The surface covered by this antibody Fv was mostly helical, with acidic and basic side chains set among a few nonpolar ones. It belonged to a bacterial transcriptional regulator of the MarR family. Every structure and every effect on binding described here was computed, and none was measured.

Target sequence: MDIDYDTGYFVTRTARAFMRVAEAQLRPLGLGVAHIPVLVCLAEEGALTQTEIAQRTHVEQPTAAALLQRMDRAGLIERSPDPRDRRATRIRLSARAEKLLPRALELLGQSNDEATAGLSSKEIETLHGLLRRALANLAAMTDEQS

Starting Fv: VH: QVQLQESGPGLVKPSETLSLTCTVSGFYIGIFDLHWVRQAPGKGLEWLGVISGSGRTFYNTPFTSRLTISVDTSKNQFSLKLSSVTAADTAVYYCARANEETLRHWGQGTLVTVSS VL: EIVLTQSPDFQSVTPKEKVTITCRASQEVGNYLHWYQQKPDQSPKLLIKHASQLLSGIPSRFSGSGSGTDFTLTINSLEAEDAATYYCQQIYDKPWTFGQGTKLEIK

Computed backbone of the complex, before any changes:
């Protein structure tokens, strides 16, 4: 079976290429792609617990814990006691992360524009619509797992 | 916290241009889309259009000849201009920020009345 | 353009009762349908995304169901604070569109 013409193959290859470009753009800032959802989440919501971050970024607790530990070591987050629950820790952006995030988001936007150069607005909207339908079908398949 | 606030004149004369500003406060302007939605008094919500963080726009069909949505990143502001207005354009105008294609954050809205 | 038709336009309801609001799309929209609540003199508030996903902080008495062309918003055991106008919205295709709204009042 030749998989080079499979929709899943093209989507996976495209996603990996996007990720490689994004990682390269973020590296001079001391950031990785995995940081971005957490940084955006904290910028929008202020301080959150690890559980809340995992929920909003759609990752499992051990994955969120490991990522946050690395981000802490990189100086991207700060921890403080939760005033409402002394056993919980609130996590917020560090001043360094607050300064870096706007530039990171600008670079990612520029990379996206370059990757879609030559596509018309109609082609881009069509692509988004097709991907939305495929994602809905895939989400339904994973919801049937037990 | 992300906040949005609409501002502009509350009264516009027919045939003139309605001009509104949406000031975003909070951390970033970069990857989110900003939408404009209006609501005529006693009526439902009407989607007008969207601008991406990079400045790409899409306008609802009835408005393609009259509507301009723009962004000024130095001021953290988005603008809406609607030309050749009539009484039918009287409405509360909202700006709203999309997160994952949902309109999670809305301004409080500003009423614009088109009257002679 | 995708037209969304809600039913009913208006309903006077008693607290603690179950309320259902329907939204019908003029063409297939998958699960790309959201529900908003708007109280008098307030901005709309997102309740449910993608037909059935309840947002954090929204009471569990709210639920959504459906896919394709027929969608339902359900309020189990209505509370007085639920008096509002409810809108469905499709994001399947631009231009995005809203239903005409369903107004709930407390009897």

Binder residues are marked HC (heavy chain) or LC (light chain), and numbering runs sequentially along each chain. Each mutant was built on the best design so far, the incumbent, and compared with it.

The first mutant changed LC Tyr92 to His, in CDR-L3. The starting Fv could not be placed reliably on the target, so the tyrosine had no assignable partners. On a quick pass, the prediction was that the swap hurt binding. The mutant's placement was also uncertain, leaving no contacts to explain the result.

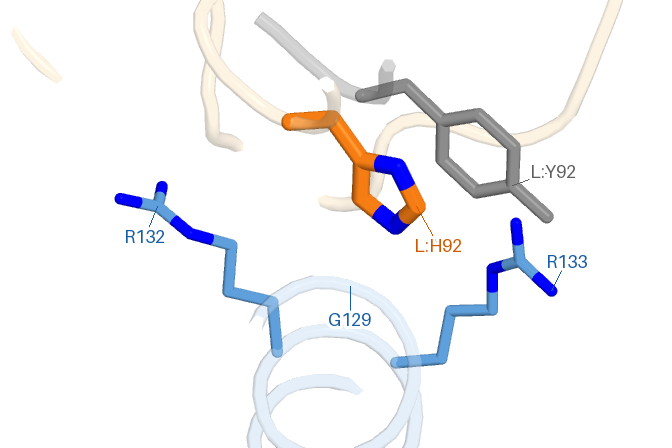
LC Tyr92 to His near target Gly129, Arg132 and Arg133, with the old side chain in gray, the new one in orange and target residues in blue. In every panel, a dashed line is a polar contact in that particular model; only those that persist from model to model count as bonds in the text.

HC Glu101 to Gly removed an acidic side chain from CDR-H3, whose partners in the starting Fv were likewise unknown. The swap amounted to a downgrade in predicted binding. No dependable pose emerged, so lost charge and a floppier loop were only possible explanations.

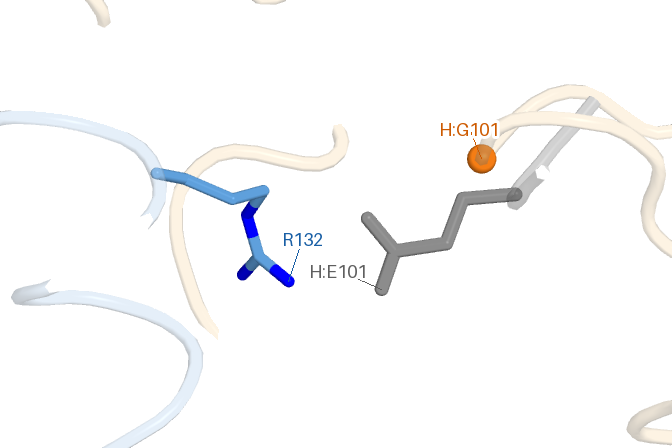
HC Glu101 to Gly, shown with target Arg132.

LC Tyr92 to Leu put a branched aliphatic side chain in place of the ring, which still had no assignable contacts. When binding was modelled, the swap helped, and this mutant became the incumbent. The Fv now took a defined pose, with LC Leu92 resting against target Arg133 and hydrogen bonding through its backbone to target Arg132. Leucine probably fitted the hydrocarbon stretch of the arginine better than a polar ring did.

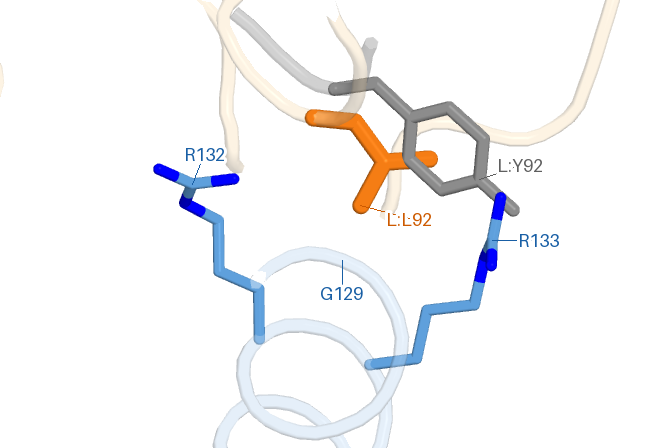
LC Tyr92 to Leu, shown with target Gly129, Arg132 and Arg133.

HC Phe32 to Val shrank a CDR-H1 residue that only grazed target Val40 and Glu44. The calculation suggested about the same binding, and the incumbent stayed. Valine made no consistent contact, so the ring had apparently contributed little in this pose.

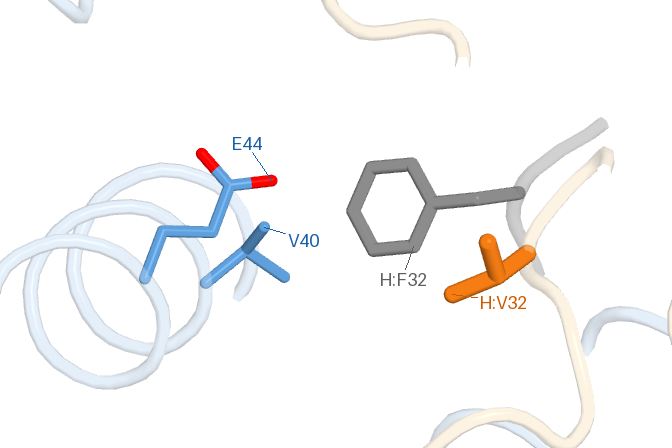
HC Phe32 to Val, shown with target Val40 and Glu44.

LC Asp93 to Met replaced a CDR-L3 residue that formed a salt bridge with target Arg133. Carrying this swap, the binder was expected to attach more firmly, and it became the incumbent, with LC Leu92 retained. The methionine lay against target Glu125 and the pose shifted, bringing HC Ile31 onto target Leu101 and Pro102, and HC Phe32 onto target Ala43. Target Glu44 lost a salt bridge from HC Arg97 and a hydrogen bond from HC Asn99, but LC Lys94 no longer sat near the like charge of target Arg132. Added packing and reduced repulsion plausibly outweighed the polar losses.

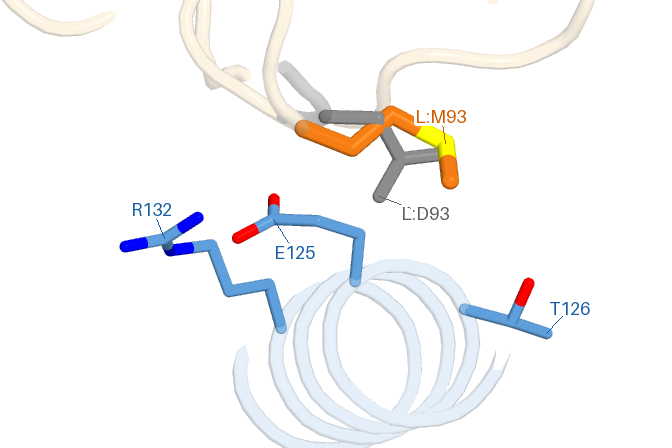
LC Asp93 to Met, with the old binder laid onto the new pose beside target Glu125, Thr126 and Arg132.

LC Ile91 to Gly stripped the side chain from a CDR-L3 residue whose backbone hydrogen bonded to target Arg132. At a glance, predicted binding suffered badly. Glycine only brushed that arginine. Although HC Glu101 gained packing against it, HC Ile31 left target Leu101, and HC Arg97 and HC Asn99 lost their hydrogen bonds to the backbone of target Glu44. The isoleucine may have braced the loop, holding its backbone in a shape on which the wider interface depended.

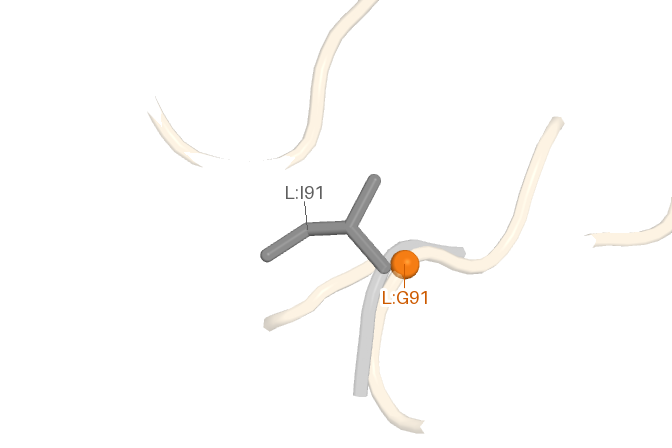
LC Ile91 to Gly, with no target residue near enough to be drawn.

HC Phe58 to Asn exchanged a CDR-H2 ring that leaned on target Glu125 for a small amide. This was best read as a downgrade to computed binding. Asparagine scarcely reached the glutamate, and LC His50 and LC Gln53 lost their contacts with target Ser146. The broad face of the ring likely offered packing that a smaller side chain could not.

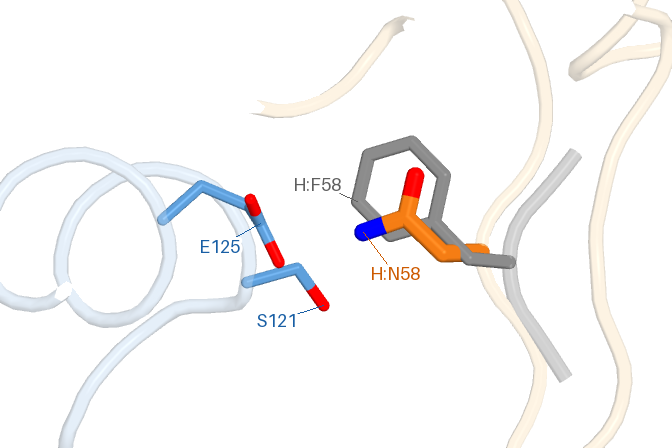
HC Phe58 to Asn, shown with target Ser121 and Glu125.

LC Lys94 to Ala shortened a CDR-L3 residue that held target Glu125 by a salt bridge, packing and a backbone hydrogen bond. On evaluation, the swap hurt predicted binding. Alanine kept only the packing, and the pose moved. HC Ser54 gained a hydrogen bond to target Asp113, and HC Arg56 met target Ile124 and Glu125, while HC Ile31 came off target Leu101 and Pro102 and HC Phe32 came off target Ala43. The lysine's charge pairing seemed to help anchor the incumbent's orientation.

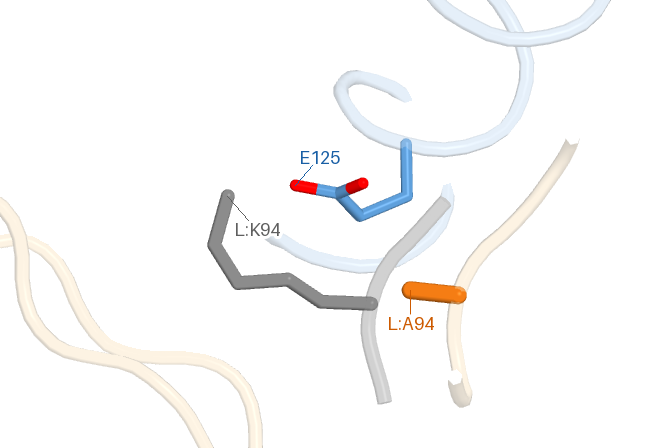
LC Lys94 to Ala, shown with target Glu125.

HC Glu100 to Asp trimmed a methylene from a CDR-H3 acid that lay against target Arg56, formed a salt bridge with it, and hydrogen bonded through its backbone to target Glu44. Modelling suggested better binding, and the swap joined LC Leu92 and LC Met93 in the incumbent. Aspartate kept all those interactions, while LC His50 lost touch with target Ser146. The contacts did not explain the gain, though a shorter side chain may give up less freedom in making the same salt bridge.

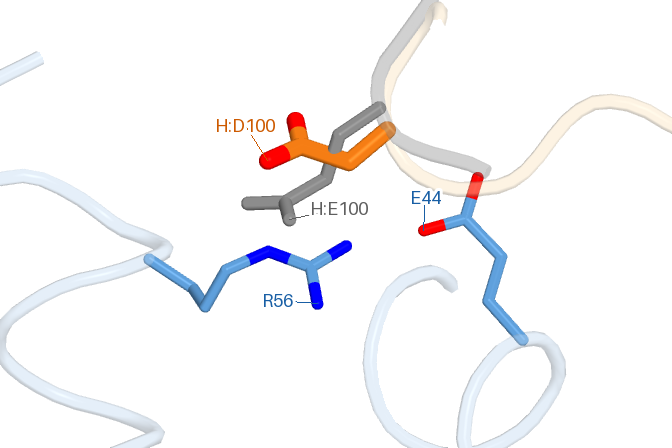
HC Glu100 to Asp, shown with target Glu44 and Arg56.

HC Asn99 to Ala altered a CDR-H3 residue that nestled against target Glu44 and hydrogen bonded to its backbone and to target Glu45. With this swap, the binder was predicted to attach less firmly. Alanine made only glancing contact with target Glu44, and the missing hydrogen bonds were the likely cost.

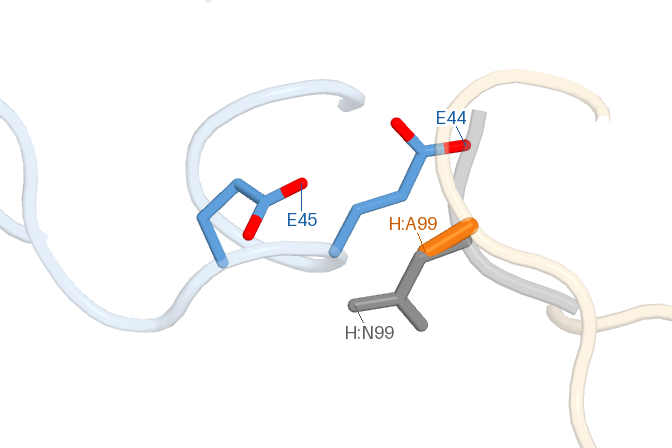
HC Asn99 to Ala, shown with target Glu44 and Glu45.

HC Arg104 to Tyr replaced a CDR-H3 residue that formed a salt bridge with target Glu45. In brief, the swap seemed to hurt modelled binding. Tyrosine found no lasting partner, and HC Asn99 lost its hydrogen bond to the backbone of target Glu44. A neutral ring presumably could not stand in for a positive charge at this acidic patch.

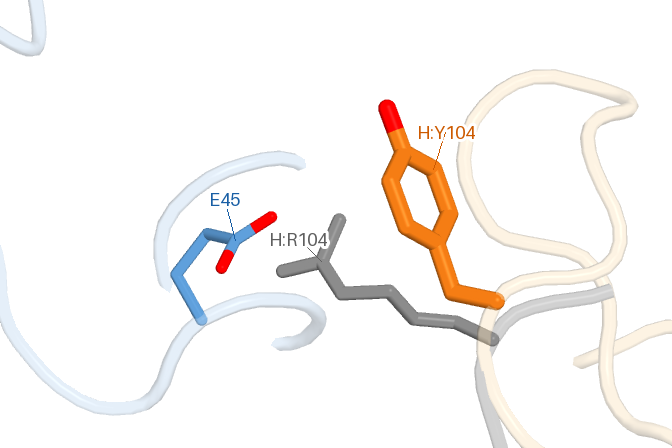
HC Arg104 to Tyr, shown with target Glu45.

LC Leu92 to Glu introduced an acid where leucine lay across target Gly129, Arg132 and Arg133, its backbone hydrogen bonded to target Arg132. The swap was a large downgrade to predicted binding. Glutamate kept the backbone bond and the glycine contact and made a salt bridge with target Arg133, but packing on both arginines disappeared, and LC Met93 left target Glu125. Together with the tyrosine and histidine variants, this suggested that aliphatic fit mattered more here than complementary charge.

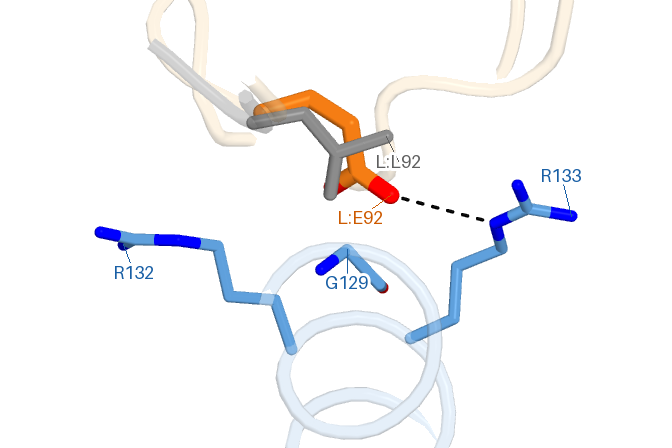
LC Leu92 to Glu, shown with target Gly129, Arg132 and Arg133.

HC Phe58 to Leu put a smaller nonpolar group in place of the ring resting on target Glu125. When binding was computed, the swap hurt. Leucine still touched the glutamate, but LC Lys94 lost its salt bridge to it. Since asparagine had also fallen short, the ring's size or flatness may have helped hold that glutamate in position.

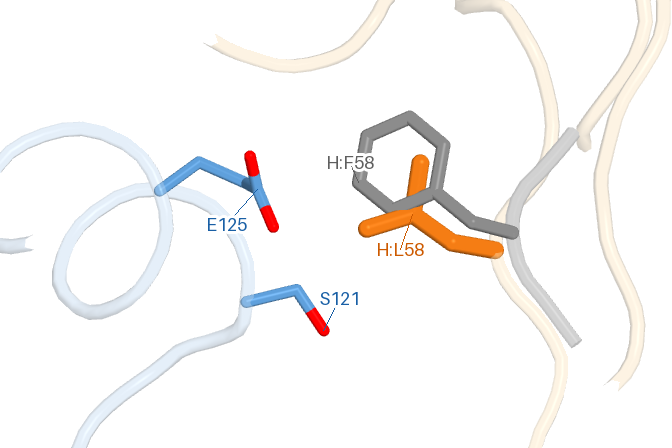
HC Phe58 to Leu, shown with target Ser121 and Glu125.

HC Asn99 to Ser placed a short hydroxyl side chain where the amide engaged both target Glu44 and Glu45. The prediction pointed to poorer binding. Serine kept a hydrogen bond to target Glu45 but lost hold of target Glu44. Like alanine, it probably lacked the reach to serve both.

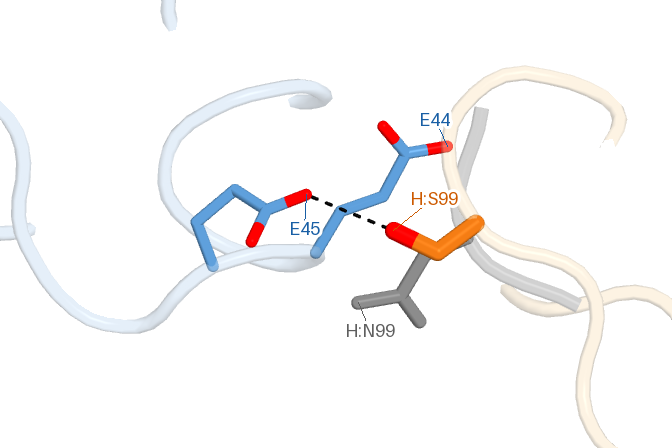
HC Asn99 to Ser, shown with target Glu44 and Glu45.

The best design overall carried LC Tyr92 to Leu, LC Asp93 to Met and HC Glu100 to Asp. It ranked far above the start in predicted binding, and its interface was modelled with moderate confidence.

Final Fv: VH: QVQLQESGPGLVKPSETLSLTCTVSGFYIGIFDLHWVRQAPGKGLEWLGVISGSGRTFYNTPFTSRLTISVDTSKNQFSLKLSSVTAADTAVYYCARANDETLRHWGQGTLVTVSS VL: EIVLTQSPDFQSVTPKEKVTITCRASQEVGNYLHWYQQKPDQSPKLLIKHASQLLSGIPSRFSGSGSGTDFTLTINSLEAEDAATYYCQQILMKPWTFGQGTKLEIK

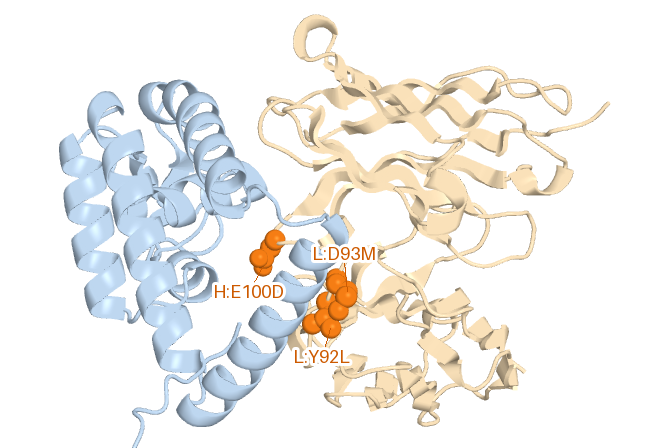
The whole final complex, with the target in pale blue, the binder in pale orange and side chains that differ from the start as orange spheres.

The predictions favored a binder that held this target mainly through CDR-L3 and CDR-H3. Along the target helix from Glu125 to Arg133, they preferred a substantial side chain at LC Ile91, aliphatic packing from LC Leu92, nonpolar LC Met93 over an acid, a positive charge at LC Lys94 and, from CDR-H2, the ring of HC Phe58. At target Glu44 and Glu45 they favored the amide of HC Asn99 and the charge of HC Arg104, with the short acid HC Asp100 facing target Arg56. HC Glu101 paired with target Arg132 in the final model, and HC Ile31 covered target Leu101, Pro102 and Leu105, although that isoleucine was never varied. The choices to avoid, by the same predictions, were glycine at LC 91 or HC 101, a polar ring or an acid at LC 92, smaller residues at HC 58 or HC 99, and loss of the positive charge at LC 94 or HC 104.